The binder covers a patch of the DNA polymerase III beta sliding clamp central domain-containing protein where two loops meet the neighboring strands. Aromatic side chains sit here among lysines, glutamates and other polar groups. Our design is a 66-residue minibinder with three helices, the second and third of which face the patch.

Target sequence: MIIKVEKAQLLSAQLFRAYQDVRYYLNGLFFDKDGTLAATNGHKLFVGKHLSKIKAGVIISIKDKIPTKFYYAEINTQKGLIFYKSEKDETLSVGLIEVVDGVYPDYKKIIPKLSTKKHTSVIGFNTEYLSDILKVGKIISPKFPAVKIFMPMNSDEPAVFEFWNQEAIAILMPVRM

Starting binder: MKSAREQIIEAIDKFAEIAPSKTSDEVDDFFLEMFAKAEKLGMSEDEIYEVGWDGMKKVQAVRRAR

This is the structural model for those sequences.
Amino acid sequence: MIIKVEKAQLLSAQLFRAYQDVRYYLNGLFFDKDGTLAATNGHKLFVGKHLSKIKAGVIISIKDKIPTKFYYAEINTQKGLIFYKSEKDETLSVGLIEVVDGVYPDYKKIIPKLSTKKHTSVIGFNTEYLSDILKVGKIISPKFPAVKIFMPMNSDEPAVFEFWNQEAIAILMPVRM
Amino acid sequence: MKSAREQIIEAIDKFAEIAPSKTSDEVDDFFLEMFAKAEKLGMSEDEIYEVGWDGMKKVQAVRRAR
Repeated sequence: MIIKVEKAQLLSAQLFRAYQDVRYYLNGLFFDKDGTLAATNGHKLFVGKHLSKIKAGVIISIKDKIPTKFYYAEINTQKGLIFYKSEKDETLSVGLIEVVDGVYPDYKKIIPKLSTKKHTSVIGFNTEYLSDILKVGKIISPKFPAVKIFMPMNSDEPAVFEFWNQEAIAILMPVRM
Repeated sequence: MKSAREQIIEAIDKFAEIAPSKTSDEVDDFFLEMFAKAEKLGMSEDEIYEVGWDGMKKVQAVRRAR
């Protein structure tokens, strides 16, 4: 199976995965059948996109450091390889991937319904997760890294961060205040 | 006479027609130019951001339909 994903989406999702979690499937990136790309550690969720139509969702663990210079990536799940491509489809480098066996969380059910009418006036966040929002904003829209925040109804519910370029959202679980 | 708001929206709609051929950087450059133009035309900051967010949504919808 071949999966294509733009550089900005891949780098952004990689920031939101779990790191050495015992729930090993959270350490990977979820490429869903509808073109959605998701990553979560249970406290933060990235929801973006990939460029492929696939028959079933797949969890991919990228084993090597993602290079800094490429246009898009092509993942071959049968070969266990990721090909980092130029704009002209030339392979610039190759890395290792692993297809992770497991069931990814139903992340679509975690996404709150968006509303601008009723919301909490106060909410707390972990600053490291806010830093992840900054990093994603700089990756996908470096000249104007802006977000629109949809505040939840209650201060113990998640907030949605809609990125300026409309190509992704992030969901942050609040800290208890 | 076209208002400042109408001039900016019209420019965004025109850009959307060619947006599938544009990179993300080129899209951002276009909107930064439109923000500067809107300011010179006397639009308030709130109106500029409202038009910009709606406009970016339009542009990206066209780019996704490629």

Every structure here is predicted, and every verdict on binding is computed from those structures rather than measured.

At the outset, binder helix 2 lays F31, L32 and F35 against the target's K143, F144 and W164, with D28 and D29 making polar contacts alongside. Helix 3 sets W53 on the strands and continues along the target loop from W164 to E167. Each round makes one mutation in the template, meaning the best design so far.

## Round 1: D25G

With D25G, the binder is predicted to bind the target about as well as before. The aspartate, in helix 2, only grazes the target's K143, and glycine does the same. The side chain seems to contribute little in this setting, and the template keeps D25.

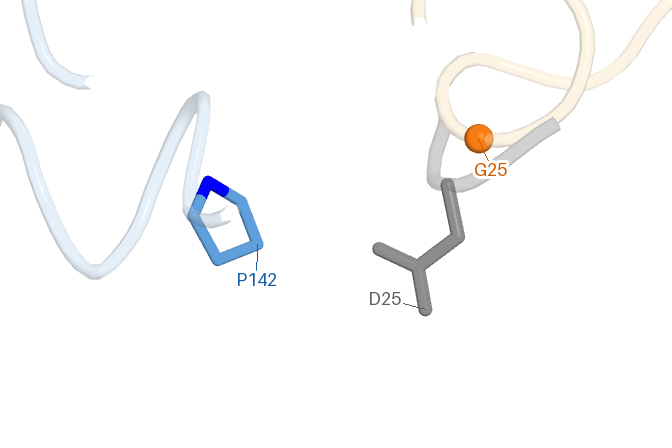
D25G beside the target's P142, with the old side chain in gray, the new one in orange and target residues in blue. Each close-up shows one of several predicted models, with close polar atoms joined by dashes; a bond that most other predictions lack is treated as absent in the text.

## Round 2: D28I

D28I is expected to weaken the complex. In the template, this helix 2 aspartate hydrogen-bonds to the target's S141 and W164, whereas the variant cannot be placed reliably on the target. Isoleucine has no side-chain acceptor, so it probably leaves those polar groups unsatisfied while crowding them with a branched hydrocarbon. D28 stays.

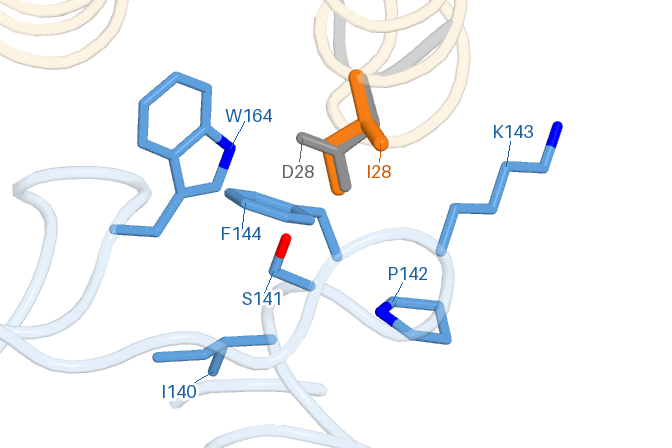
D28I, with the variant laid onto the earlier pose, among the target's I140, S141, P142, K143, F144 and W164.

## Round 3: G52M

Introducing G52M lowers the predicted affinity. G52, in helix 3, just brushes the target's W164, and with methionine there the binding mode becomes uncertain. Methionine often suits an aromatic neighbor, but it needs room. My reading is that the glycine lets the helix approach the tryptophan closely, and a long side chain gets in the way. We keep G52.

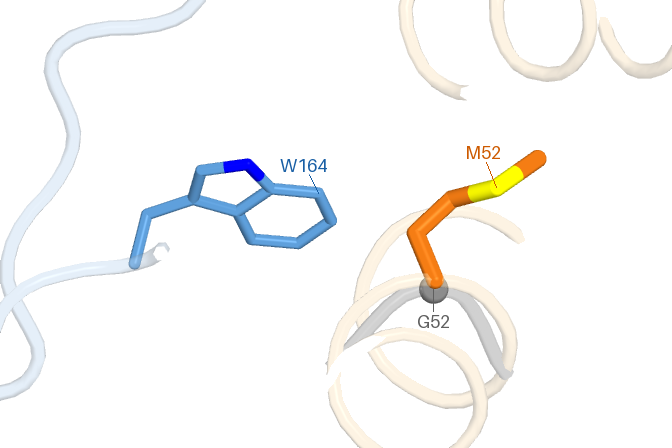
G52M next to the target's W164.

## Round 4: W53Y

Put simply, W53Y makes the modelled binder stick less tightly. W53 spreads from helix 3 across the target's V147, K148, F163 and W164, while the tyrosine variant finds no dependable placement. A single ring with a hydroxyl presumably cannot cover the surface that the indole does, so being aromatic appears not to be enough. The tryptophan remains.

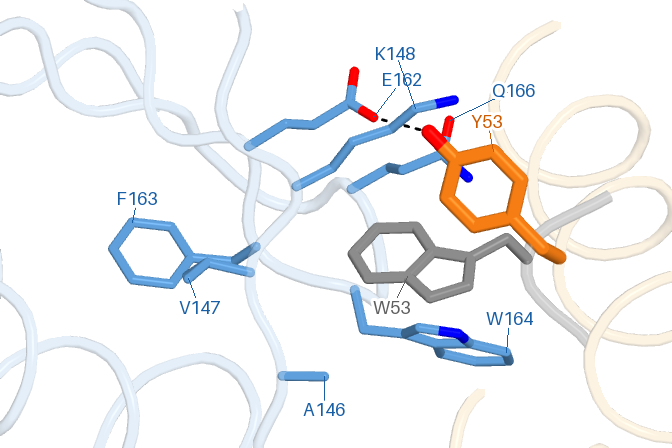
W53Y with the target's A146, V147, K148, E162, F163, W164 and Q166.

## Round 5: R66I

The computed effect of R66I on binding is essentially neutral. This is the binder's last residue, beyond helix 3, and neither side chain makes a lasting contact with the target. Elsewhere, binder K57 loses its contact with the target's Q166 at no apparent cost. The template is unchanged.

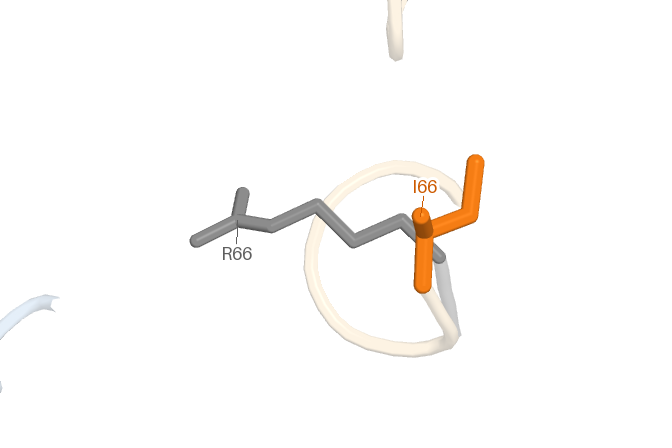
R66I, with the old binder laid onto the new pose and no target residue close enough to draw.

## Round 6: K57N

For the K57N variant, the predicted affinity declines. The lysine, in helix 3, rests against the target's Q166, and with asparagine the complex is no longer well defined. That contact is a thin explanation, since it disappeared harmlessly in round 5. The loss of positive charge may matter, as may asparagine's poorer fit to a helix. K57 is retained.

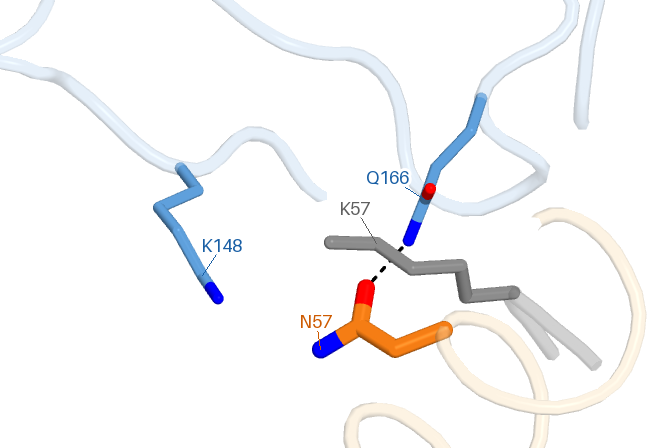
K57N near the target's K148 and Q166.

## Round 7: Q60T

With Q60T, the binder may well bind more avidly, according to the prediction. Glutamine at this helix 3 position hydrogen-bonds to the backbone of the target's N165 and to E167. Threonine gives up the bond to E167 but still lies against that residue, and it keeps the bond to N165.

Meanwhile, binder W53 gains a backbone hydrogen bond with the target's Q166. The shorter side chain plausibly lets the helix settle better against the loop. Q60T enters the template.

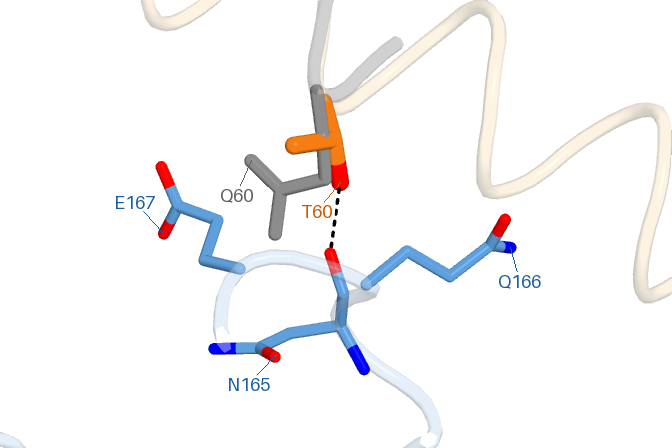
Q60T alongside the target's N165, Q166 and E167.

## Round 8: R64E

R64E is expected to weaken the complex severely. At the start, this arginine near the end of helix 3 contacted the target's Q166 and lay close to the like charge of target K49. In the present template it leans on E167 and forms a salt bridge with it.

The glutamate variant has no trustworthy docked position. Reversing the charge most likely turns attraction to E167 into repulsion, which any benefit from K49 fails to offset. We keep R64.

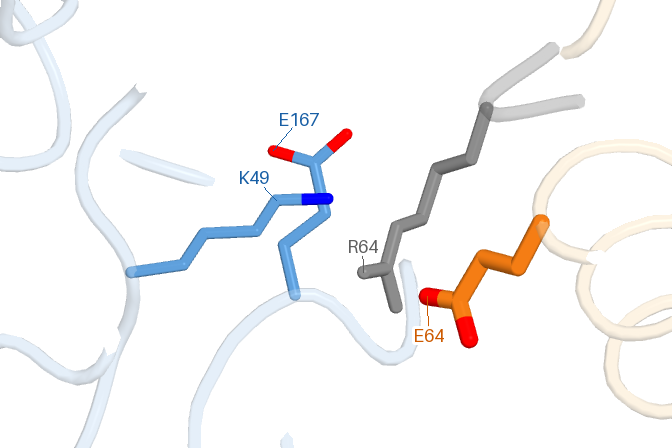
R64E with the target's K49 and E167.

## Round 9: S24Q

Introducing S24Q raises the computed affinity. Serine, early in helix 2, makes only a glancing contact with the target's I140. Glutamine reaches further, to S141, W164 and N165 as well, although all of these contacts are light. A longer, neutral polar side chain may fill out this rim of the interface, but no specific bond accounts for the gain. S24Q joins Q60T in the template.

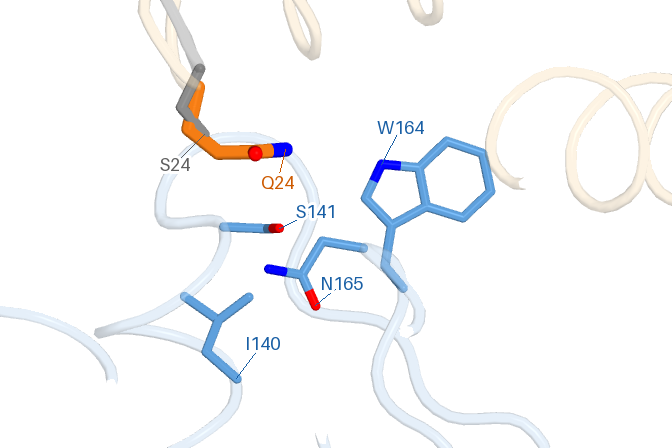
S24Q by the target's I140, S141, W164 and N165.

## Round 10: D29E

In the model, D29E leaves the binder sticking much as before. Either acid at this helix 2 position lies against the target's K143 and forms a salt bridge with it. The flexible lysine can presumably accommodate the extra methylene. Binder D28 picks up contacts with K143 and F144 without a clear benefit, and D29 stays.

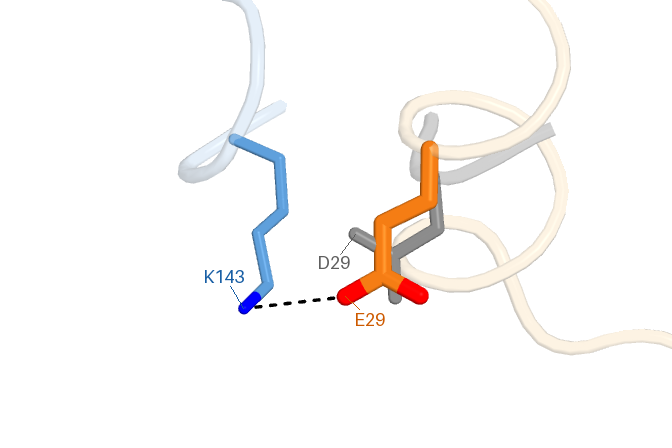
D29E and the target's K143.

## Round 11: K37R

The predicted effect of K37R is neutral. The position is in helix 2, but neither lysine nor arginine engages the target consistently, and the charge is conserved. Binder L32 loses its contact with target K143, evidently with little consequence. The template keeps K37.

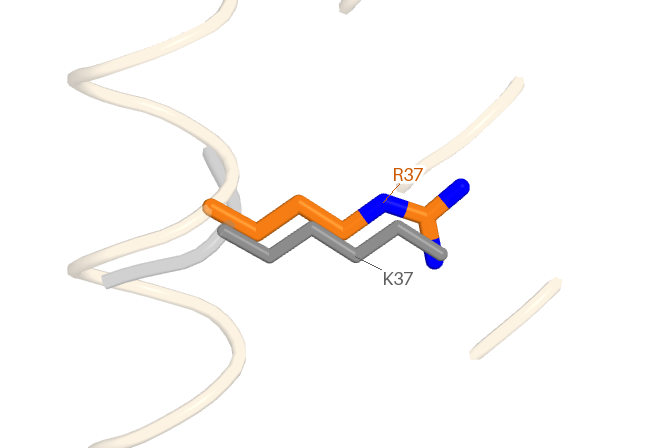
K37R, with no target residue near enough to show.

## Round 12: K57M

For the K57M variant, the modelled affinity drops sharply. By now the lysine only skims the target's Q166, yet replacing it leaves the binder without a convincing placement. Methionine is long and comfortable in a helix, so size and helix preference cannot readily explain both this result and K57N. Both mutations remove a positive charge, which is the likelier cause, though the contacts do not show why. K57 stays.

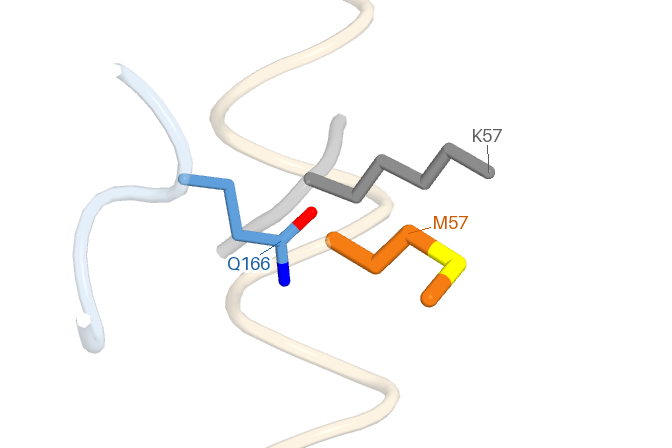
K57M next to the target's Q166.

## Round 13: D25G

With D25G, now in a template carrying Q60T and S24Q, the binder is predicted to bind more avidly. Here D25 presses against the target's K143, while glycine only lightly meets P142 and K143. Binder D28 gains contacts with S141 and K143, including a hydrogen bond to the K143 backbone, and binder D29 stops lying against that lysine.

Removing the side chain probably lets D28 seat more closely in the loop. The same mutation was neutral in round 1, so its value depends on the background, although we cannot tell which earlier mutation makes the difference. D25G is carried forward.

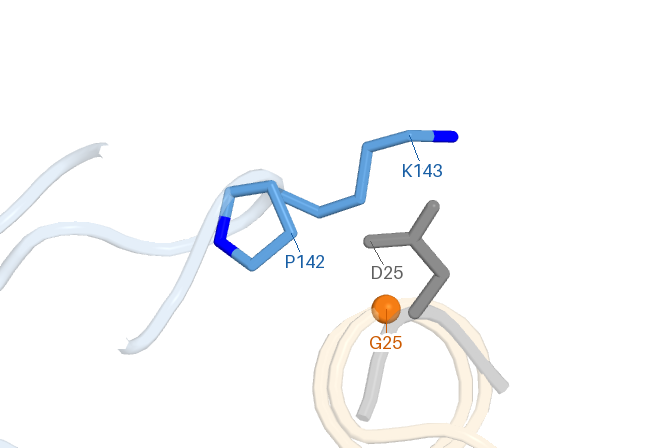
D25G beside the target's P142 and K143.

## Round 14: S3T

S3T is expected to leave the complex about as strong as it was. The residue sits in the loop at the binder's N-terminus, where neither small hydroxyl side chain holds a contact with the target. Binder D29 comes back against target K143, to no clear effect. We keep S3.

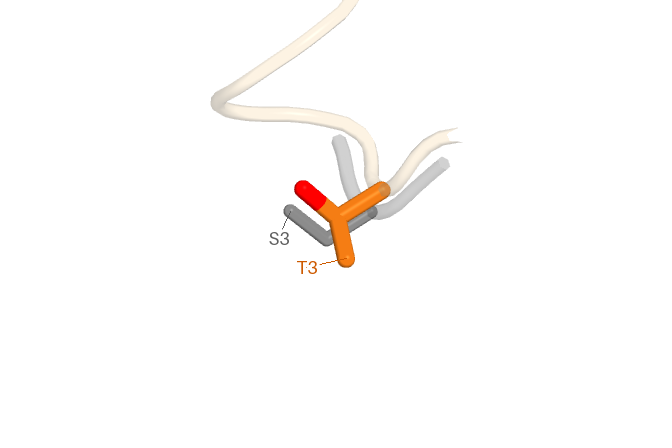
S3T, with no target residue close enough to draw.

## Round 15: D46E

Introducing D46E leaves the predicted affinity essentially unchanged. The swap preserves the charge at a helix 3 position that has no persistent target contact in either form. Binder W53 adds a contact with the target's E162, apparently too minor to matter. D46 remains.

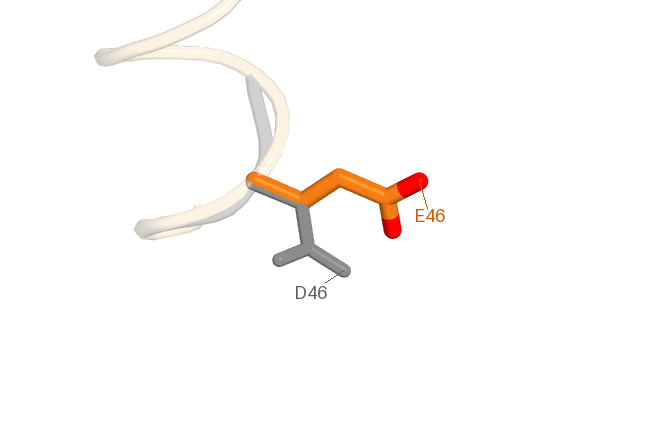
D46E, with no target residue in drawing range.

## Round 16: S21E

With S21E, the modelled binder sticks about as tightly as before. Neither serine nor glutamate at this helix 1 position settles against the target, so the added charge seems to have nothing to act on. The template keeps S21.

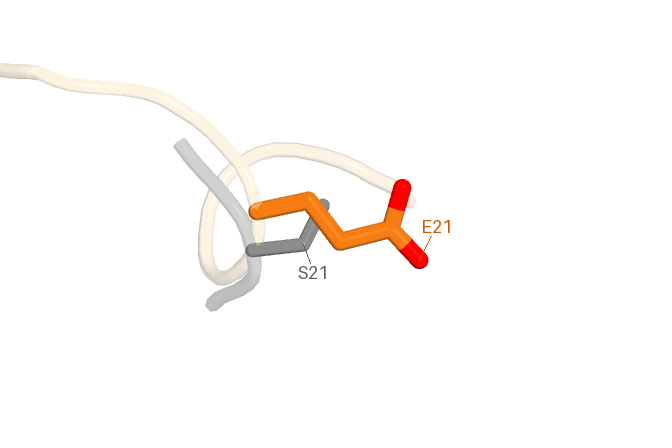
S21E, with no target residue near enough to appear.

## The final design

The best design is the template from round 13, carrying S24Q, D25G and Q60T. It is predicted to bind far better than the starting binder, and its interface is modelled with confidence.

Final binder: MKSAREQIIEAIDKFAEIAPSKTQGEVDDFFLEMFAKAEKLGMSEDEIYEVGWDGMKKVTAVRRAR

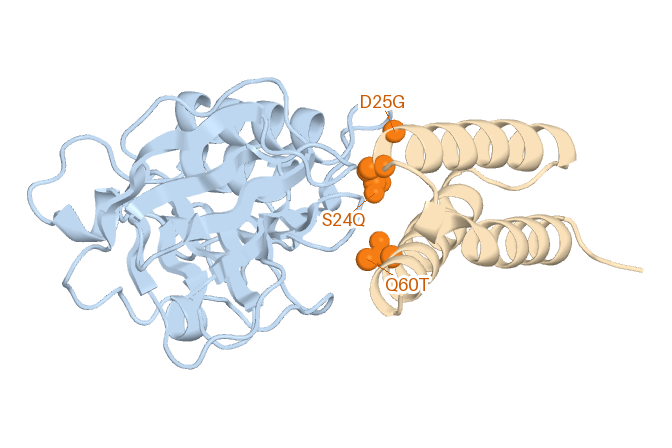
The whole final complex, with the target in pale blue, the binder in pale orange and the side chains that differ from the start as orange spheres.

## What this target wants

The predictions favor a hydrophobic center built around the target's F144 and W164. Binder F31, L32, F35 and M56 supply much of it, although none was mutated here. Position 53 is better served by tryptophan than tyrosine, with the indole reaching from target A146, V147 and K148 across to F163, W164 and Q166. Next door, glycine at 52 is preferred to the bulk of methionine.

On helix 2, they favor aspartate at 28, which in the final model hydrogen-bonds to the backbone of target K143 and F144 and to W164. Either acid at 29 can pair with K143. Glutamine at 24 helps at the rim, and glycine at 25 helps once Q24 and T60 are in place.

On helix 3, they favor a compact threonine at 60, bonded to the target's N165 backbone, and arginine at 64, which ends up in salt bridges with target E6 and E167. Lysine at 57 is worth keeping despite its slight contact.

The changes tried at binder positions 3, 21, 37, 46 and 66, which lack lasting target contacts, make little predicted difference. What the predictions argue against is a hydrophobic residue at 28, bulk at 52, a smaller ring at 53 and, most strongly, losing the lysine at 57 or reversing the charge at 64.